Designing a minibinder against the MGS-like domain of yeast URA2

A cysteine sits on a helix beside two leucines at this site on the target, the MGS-like domain of the multifunctional protein URA2 from Saccharomyces cerevisiae.

The target sequence is: FKLPKKNILLSIGSYKEKQELLSSVQKLYNMGYKLFATSGTADFLSEHGIAVQYLEVLNKDDDDQKSEYSLTQHLANNEIDLYINLPSANRFRRPASYVSKGYKTRRLAVDYSVPLVTNVKCAKLLIEAISRNITLDVSERDAQTSHRTITLP

The starting binder, two helices joined by a loop, is: MSKEEKEMKLKLIKALLEINKENIEMYKEESDSGELSKIKFEQKKKQLEEDSKKIEKKKKIIEKQ

Predicted starting complex, target first:
């Protein structure tokens, strides 16, 4: 595991989980990470003094004209190092064909191999590890032997 | 390595394994709905299972430190 370089995208659907993750997001912000967020999450973070860049899924015509706001282009161009997507619904059985903006963006992250986290507990642990500079490398001094560095989201 | 650092690494490992499991479940749901091809689902599942195997090996190394 290596620290994400700088770009973290957040989409947190439920108000409870926005509140629960707020202190973790504040840590990322204070460390100098560039934060991106979708609509409701962007409003929430801004109201709490956390500067974020707004992203959304744009239609084909708007996507080229508004590329600075394009979620799809940022994911496709490897401009997001970690995507934290926490769906808004309480725990209930997901319909096999449930279609939402959050679902479409999760699929985009997967298609472009962007590290994806969908669980608030896992997100908090990952951010804590980032804040402590925790790595899962086999050996930090093992550059002269058989070197296998595993980079984690 | 400090005891606290070891415990944090093990907690992080558990979280990463859980993330991979949840992502496999999400891909299965998309495949069952027809939104993701069965071939692409099996490819992503295999990739996540291999990543989880690498993480499990690292877990065993860390537990011995």
């Amino acid at each position: 595991f290596k620290l994400p370089k700088k770009n973290i995208l957040l989409s947190i659907g439920s108000y409870k989980e926005k509140q629960e993750l707020l202190s973790s997001v504040q840590k990322l912000y204070n460390m100098g990470y560039k934060l991106f967020a979708t609509s409701g999450t962007a409003d929430f973070l801004s109201e709490h003094g956390i500067a974020v860049q707004y992203l959304e899924v744009l239609n084909k015509d708007d996507d080229d004209q508004k590329s600075e706001y394009s979620l799809t282009q940022h994911l496709a161009n490897n401009e997001i190092d970690l995507y934290i997507n926490l769906p808004s619904a309480n725990r209930f059985r997901r319909p096999a064909s449930y279609v939402s903006k959050g679902y479409k963006t999760r699929r985009l992250a997967v298609d472009y191999s962007v590290p994806l986290v969908t669980n608030v507990k896992c997100a908090k642990l990952l951010i804590e590890a980032i804040s402590r500079n925790i790595t899962l490398d086999v050996s930090e001094r093992d550059a002269q032997t058989s070197h296998r560095t595993i980079t984690l989201p | 390595m400090s005891k606290e650092e070891k415990e944090m690494k093990l907690k992080l490992i558990k979280a990463l394994l859980e993330i991979n499991k949840e992502n496999i479940e999400m891909y299965k749901e998309e495949s069952d709905s027809g939104e993701l091809s069965k071939i692409k689902f099996e490819q992503k599942k295999k990739q996540l299972e291999e990543d989880s195997k690498k993480i499990e090996k690292k877990k065993k190394i860390i537990e011995k430190q």

All structures and binding outcomes here are computed predictions, not laboratory measurements. Each round alters the parent, the best design so far. Residues numbered up to 65 below are the binder's, and all higher numbers are the target's.

1. Lys9 rests on the target's Ile134 and Leu136, Ala15 on Cys122 and Leu125, and Glu30 on Tyr103, while Asp51 has no steady partner. What is the predicted effect of tyrosine in place of Lys9, leucine in place of Ala15, aspartate in place of Glu30 and asparagine in place of Asp51? Negative. The binder shifts, Tyr9 meets Ile150 instead, Leu15 trades Leu125 for Leu126, and Glu22 loses its hydrogen bond to Asn119. The larger side chains may displace the first helix.

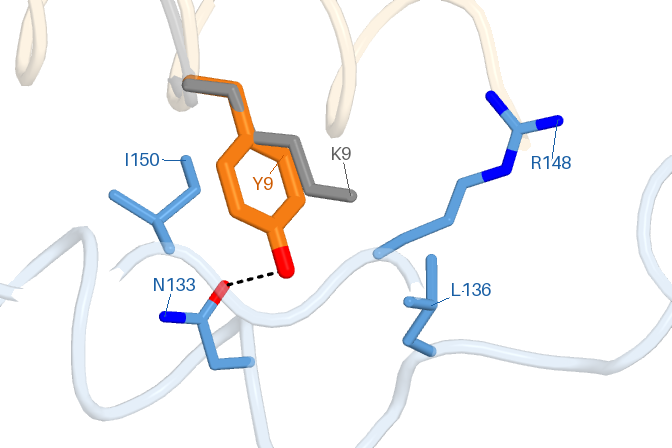
Tyrosine (orange) in place of Lys9 (gray, old binder overlaid on the new pose), with target Leu136 and Ile150 (blue). Only one of the repeated predictions is pictured each time, with dashes for its possible hydrogen bonds; the text goes by what most predictions agree on, which may be fewer bonds.

2. Glu35 lies against Tyr103, and Leu36 grazes Arg107. Are arginine in place of Glu35 and glutamate in place of Leu36 predicted to improve on the parent? Yes, and both carry forward. Arg35 only brushes Val99, and Glu36 sits near the like-charged Asp111. The benefit may be indirect: the binder moves, Met26 gains contact with Val110, and Tyr27 hydrogen-bonds to Asp111.

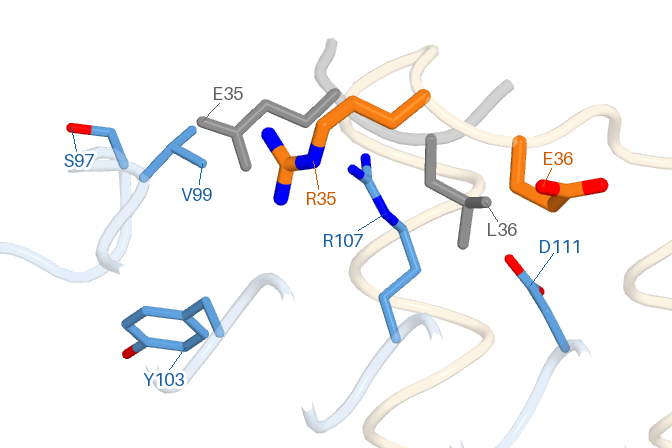
Arginine and glutamate in place of Glu35 and Leu36, with target Val99, Arg107 and Asp111.

3. Lys44 touches Val110 and hydrogen-bonds to Ser113, while Ile62 skims Leu136. Would tyrosine in place of Lys44 and histidine in place of Ile62 be a step backward? Yes, predicted binding worsens greatly. The binder cannot be placed reliably, perhaps because a ring fits poorly where the flexible lysine lay.

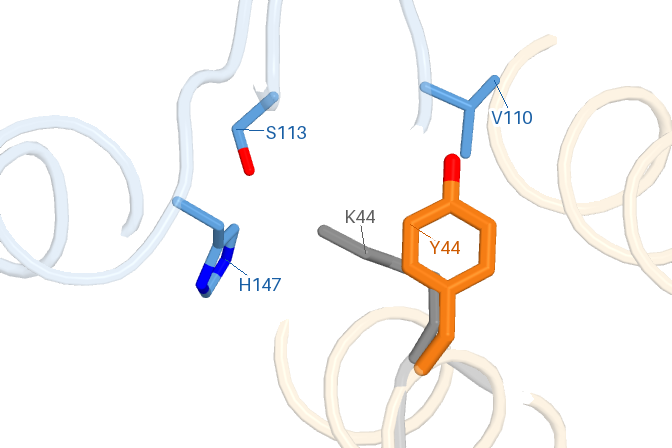
Tyrosine in place of Lys44, overlaid on the parent's pose, with target Val110 and Ser113.

4. Met8 nestles among Leu125, Glu128, Ala129 and Ile134. Ile19 touches Val117 and Cys122, Met26 spans Arg106, Arg107 and Val110, and Lys54 meets Ser139. With histidine in place of Met8, leucine in place of both Ile19 and Met26, and arginine in place of Lys54, is the binder expected to bind more or less avidly? Far less avidly. No dependable complex emerges. Polar histidine may suit its largely greasy surroundings badly, though no substitution is isolated.

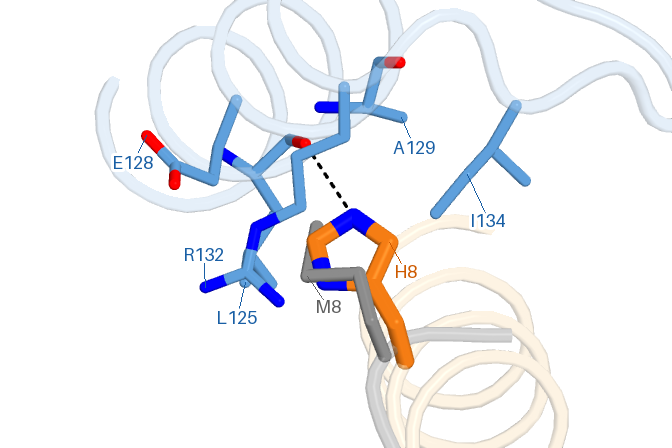
Histidine in place of Met8, with target Leu125, Ala129 and Ile134.

5. Met8 and Lys9 share Ile134, Asn23 hydrogen-bonds to the Leu116 backbone, and Arg35 brushes Val99. What is the modelled effect of leucine in place of Met8, tyrosine in place of Lys9, glutamine in place of Asn23 and glutamate in place of Arg35? Negative. In a shifted pose, Tyr9 keeps the lysine's partners, but Leu8 misses Ile134, Gln23 exchanges the backbone bond for contact with Val110, and Glu35 has no lasting contact. Side-chain length may matter at positions 8 and 23.

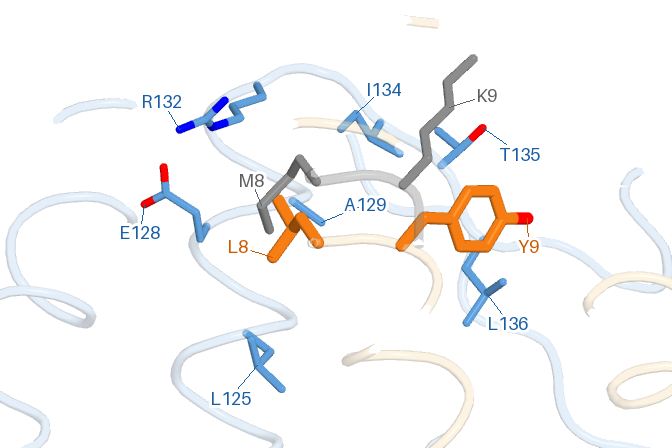
Leucine and tyrosine in place of Met8 and Lys9, with target Leu125, Ile134 and Leu136.

6. Leu12 sits against Leu126, Ala129 and Leu136. Is tyrosine in place of Leu12 a predicted improvement? No, a step backward. Tyr12 keeps those partners, adds Ile134 and hydrogen-bonds to Thr151, so the contacts do not explain the loss.

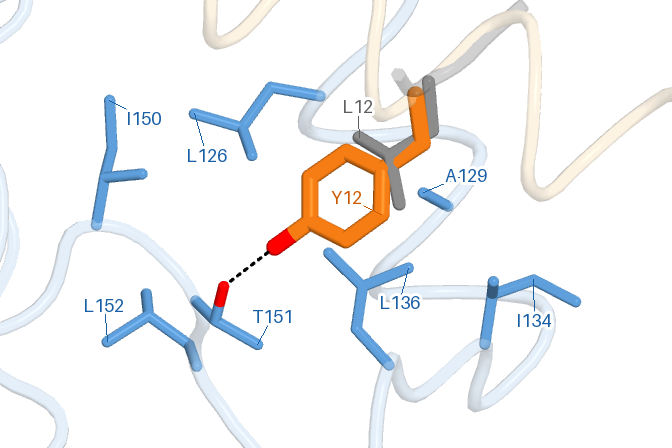
Tyrosine in place of Leu12, with target Leu126, Ile134 and Thr151.

7. Met8 and Ala15 both touch Leu125, Arg35 grazes Val99, and Lys40 forms a salt bridge with Asp111. Would leucine in place of Met8, lysine in place of Ala15, tryptophan in place of Arg35 and glutamate in place of Lys40 set the binder back? Yes, modelled binding worsens sharply. The pose becomes uncertain. Plausibly Glu40 repels Asp111, and Lys15 brings charge onto a nonpolar patch.

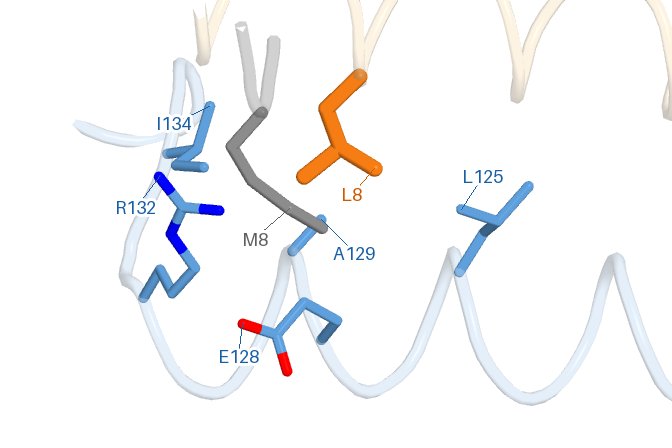
Leucine in place of Met8, with target Leu125, Ala129 and Ile134.

8. Lys9 lies on Ile134 and Leu136, Glu18 and Glu22 hydrogen-bond to Asn119, Glu22 also bonds to Thr118, and Glu30 pairs with Arg107. Is binding predicted to be more or less avid with glutamate in place of Lys9, leucine in place of Glu18, methionine in place of Glu22 and aspartate in place of Glu30? Much less avid. No trustworthy arrangement is found, possibly because nonpolar side chains cannot hydrogen-bond to the target's Thr118–Asn119 loop.

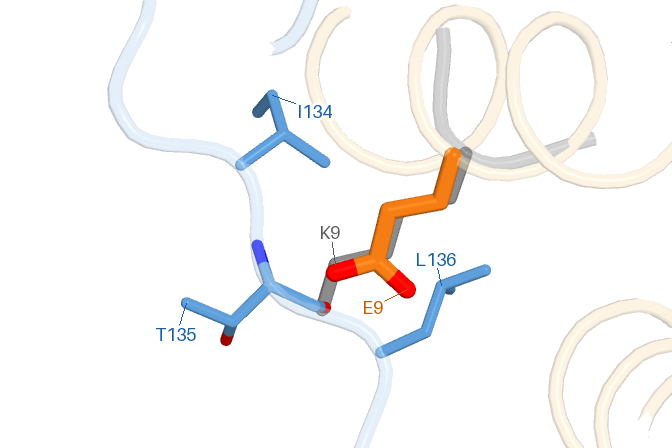
Glutamate in place of Lys9, overlaid on the parent's pose, with target Ile134 and Leu136.

9. Glu18 touches Cys122 as well as bonding to Asn119. What is the computed effect of glutamine in place of Glu18? Positive, and this becomes the parent. Gln18 keeps Cys122 but drops the hydrogen bond, and Lys44 loses its packing against Val110. These losses do not explain a gain, though a neutral amide may sit more comfortably beside the cysteine.

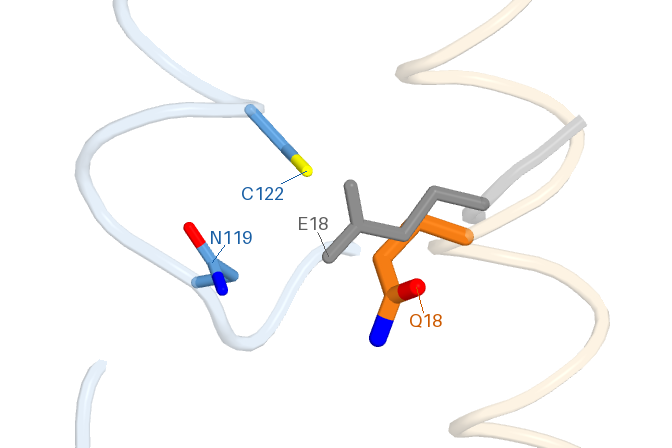
Glutamine in place of Glu18, with target Asn119 and Cys122.

10. Leu16 skims Leu126 and Leu136, Ile19 covers Val117 and Cys122, and Ile61 meets Val138. Lys44 hydrogen-bonds to Ser113 and the backbone of Val110 and Asp111. Do asparagine in place of Leu16, tyrosine in place of Ile19, phenylalanine in place of Lys44 and lysine in place of Ile61 improve predicted binding? No, they are a large step backward. The binder finds no convincing position. The rings may crowd the interface while the polar replacements weaken hydrophobic packing.

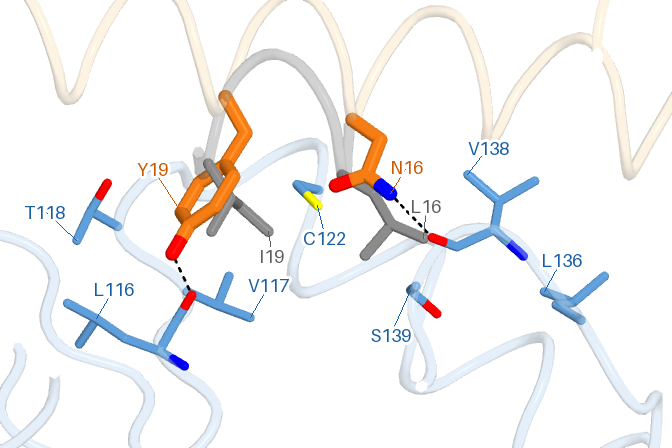
Tyrosine and asparagine in place of Ile19 and Leu16, with target Val117, Cys122 and Leu136.

11. Glu22 bonds to Thr118 and Asn119, Glu36 now pairs with Arg107, Lys44 makes the bonds just described, and Gln47 has no steady partner. Would aspartate in place of Glu22, leucine in place of Glu36, threonine in place of Lys44 and glutamate in place of Gln47 be a predicted setback? No, more like standing still, and the parent stays. The binder shifts, Asp22 hardly reaches its partners, Leu36 leans on Arg107, and neither Thr44 nor Glu47 engages the target. Why the lost bonds cost so little is unclear.

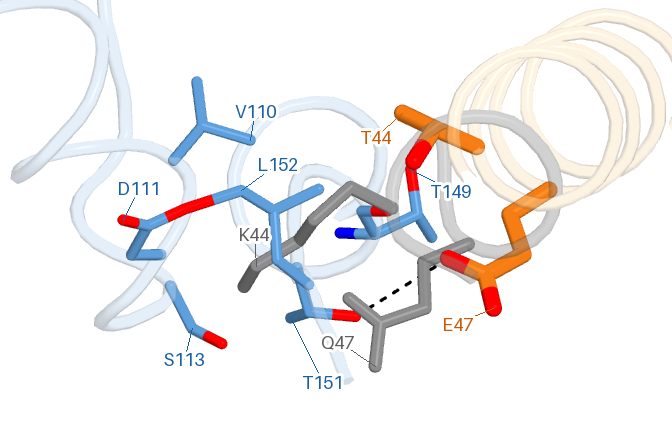
Threonine and glutamate in place of Lys44 and Gln47, with target Val110, Asp111 and Ser113.

12. Glu5 touches Ile134, Lys11 touches Leu125, Gln18 meets Cys122, and Ile61 meets Val138. With isoleucine in place of Glu5, alanine in place of Lys11, glutamate in place of Gln18 and leucine in place of Ile61, is modelled binding tighter or weaker? Far weaker. Ile5 and Ala11 keep their contacts, while Glu18 and Leu61 make only glancing ones. Glu4 gains a salt bridge to Arg132, but the bonds from Glu22 to Asn119 and Asn23 to Leu116 vanish. Undoing round 9 probably contributes.

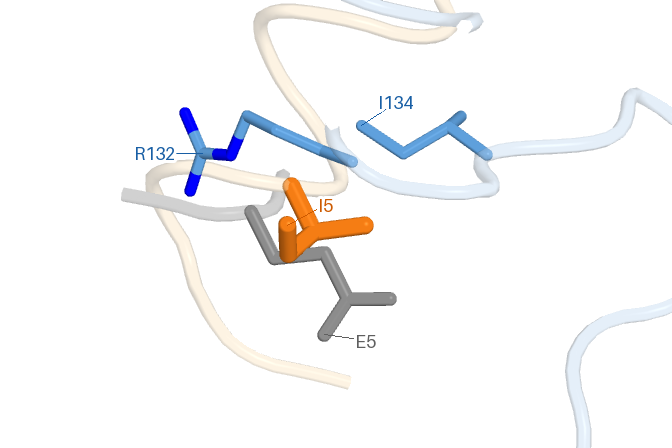
Isoleucine in place of Glu5, with target Arg132 and Ile134.

13. Leu12 rests on Leu126, Ala129 and Leu136, Ala15 on Cys122 and Leu125, and Met26 on Arg106, Val110 and Leu116. Arg35 grazes Val99, Tyr103 and Arg107. What is the predicted effect of tyrosine in place of Leu12, valine in place of both Ala15 and Met26, and leucine in place of Arg35? Positive, and all four carry forward. Tyr12 adds Ile134, Val15 keeps both partners, Val26 trades Leu116 for Arg107, and Leu35 makes no steady contact. The binder resettles, bringing Glu29 to Tyr103 and Arg106, and Ser37 to Arg107. Since Tyr12 alone fares worse, its companions may accommodate or outweigh it.

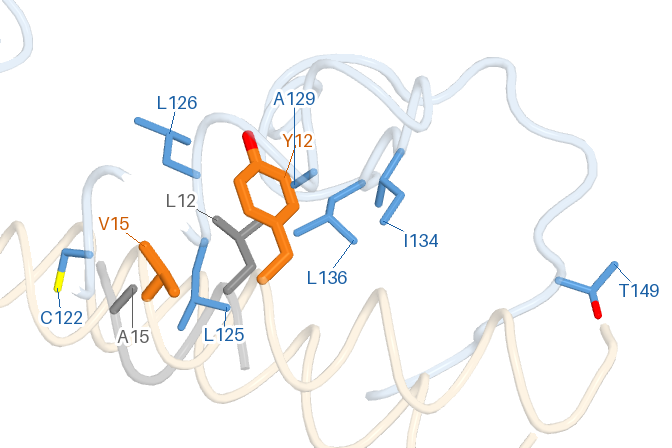
Tyrosine and valine in place of Leu12 and Ala15, with target Cys122, Leu126 and Ile134.

14. Glu22 still bonds to Thr118 and Asn119, and Gln47 brushes Ser113. Are aspartate in place of Glu22 and arginine in place of Gln47 expected to beat the parent? No, they are a step backward. The pose changes, Arg47 finds no stable partner, and Lys44 leaves Val110 for Asp111. Asp22 again seems too short for its hydrogen bonds, although round 11 tolerates it in different company.

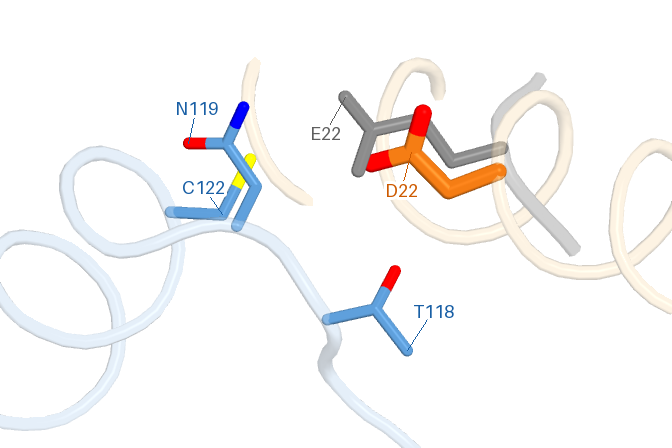
Aspartate in place of Glu22, with target Thr118, Asn119 and Cys122.

15. Glu29 lies against Tyr103 and forms a salt bridge with Arg106. Would lysine in place of Glu29 be a step backward? Yes, predicted binding worsens greatly. Lys29 loses both contacts and approaches the positive Arg91, while Ser37 loses its hydrogen bond to Arg107. The charge reversal probably turns attraction into repulsion.

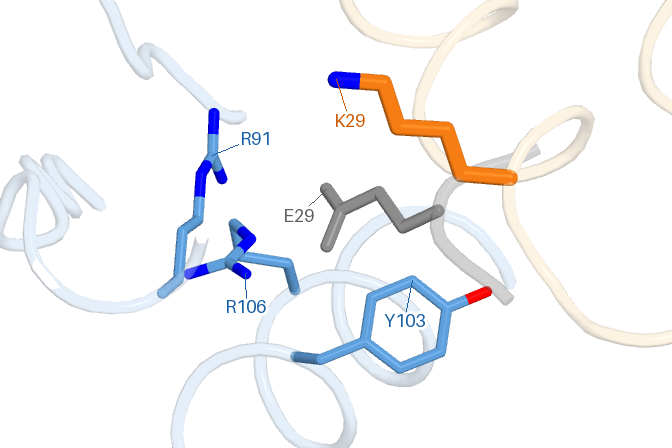
Lysine in place of Glu29, with target Arg91, Tyr103 and Arg106.

16. Ile19, Glu22 and Asn23 line the target loop from Leu116 to Asn119, and Val26 meets Arg106, Arg107 and Val110. Is computed binding more or less avid with phenylalanine in place of Ile19, histidine in place of Glu22, leucine in place of Asn23 and tyrosine in place of Val26? Far less avid. No reliable pose results, perhaps because added bulk and lost hydrogen bonds together disrupt the middle of the interface.

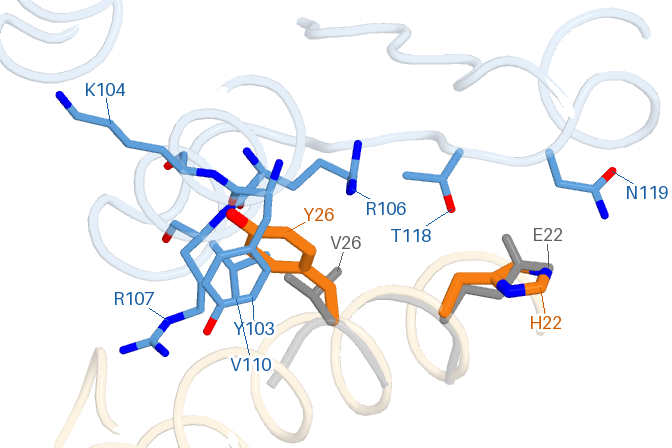
Tyrosine and histidine in place of Val26 and Glu22, overlaid on the parent's pose, with target Arg106, Val110 and Asn119.

17. Ile55 rests against Val138. Would leucine in place of Ile55 set predicted binding back? No, it stays about level, and the parent is kept. Leu55 leaves Val138 and just grazes Leu136, suggesting some tolerance for side-chain shape here.

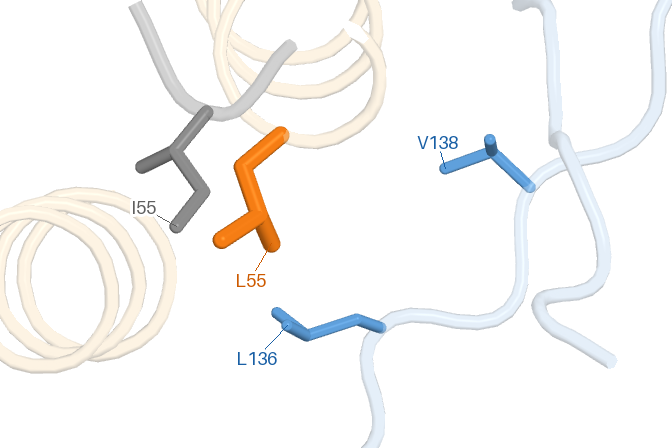
Leucine in place of Ile55, with target Leu136 and Val138.

The best design comes from round 13 and differs from the start by Tyr12, Val15, Gln18, Val26, Leu35 and Glu36. It is predicted to bind far better than the starting binder, with a confidently modelled interface.

Its sequence is: MSKEEKEMKLKYIKVLLQINKENIEVYKEESDSGLESKIKFEQKKKQLEEDSKKIEKKKKIIEKQ

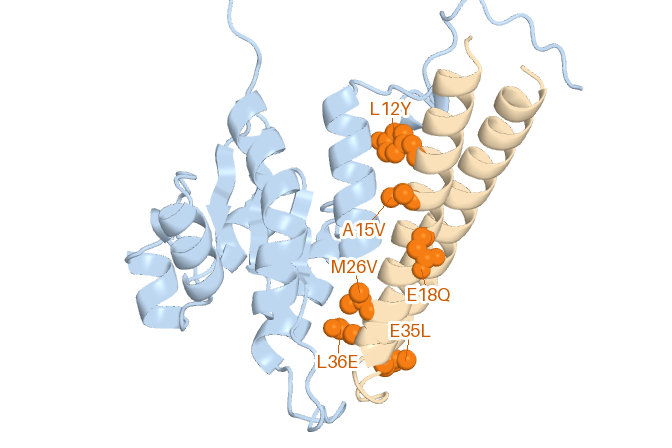
The final complex, with the target pale blue, the binder pale orange and side chains that differ from the start as orange spheres.

The predictions favor a first helix that lays Met8, Tyr12, Ile13, Val15 and Ile19 over the target's hydrophobic Val117, Cys122, Leu125, Leu126, Ile134 and Leu136. Single substitutions give the clearest preferences: neutral glutamine over glutamate at 18, beside the cysteine, and glutamate over lysine at 29, beside Arg106.

Less directly, they favor a long hydrogen-bonding glutamate at 22, asparagine at 23 for the Leu116 backbone, and Val26 and Tyr27 to cover Val110. On the second helix, the favored design keeps a positive Lys40 opposite Asp111 and a slender Lys44 by Ser113. The predictions argue against positive charge at 29 and, more tentatively because these arrive with other substitutions, against charge at 15, an acid at 40, and aromatic rings at 19, 26 or 44.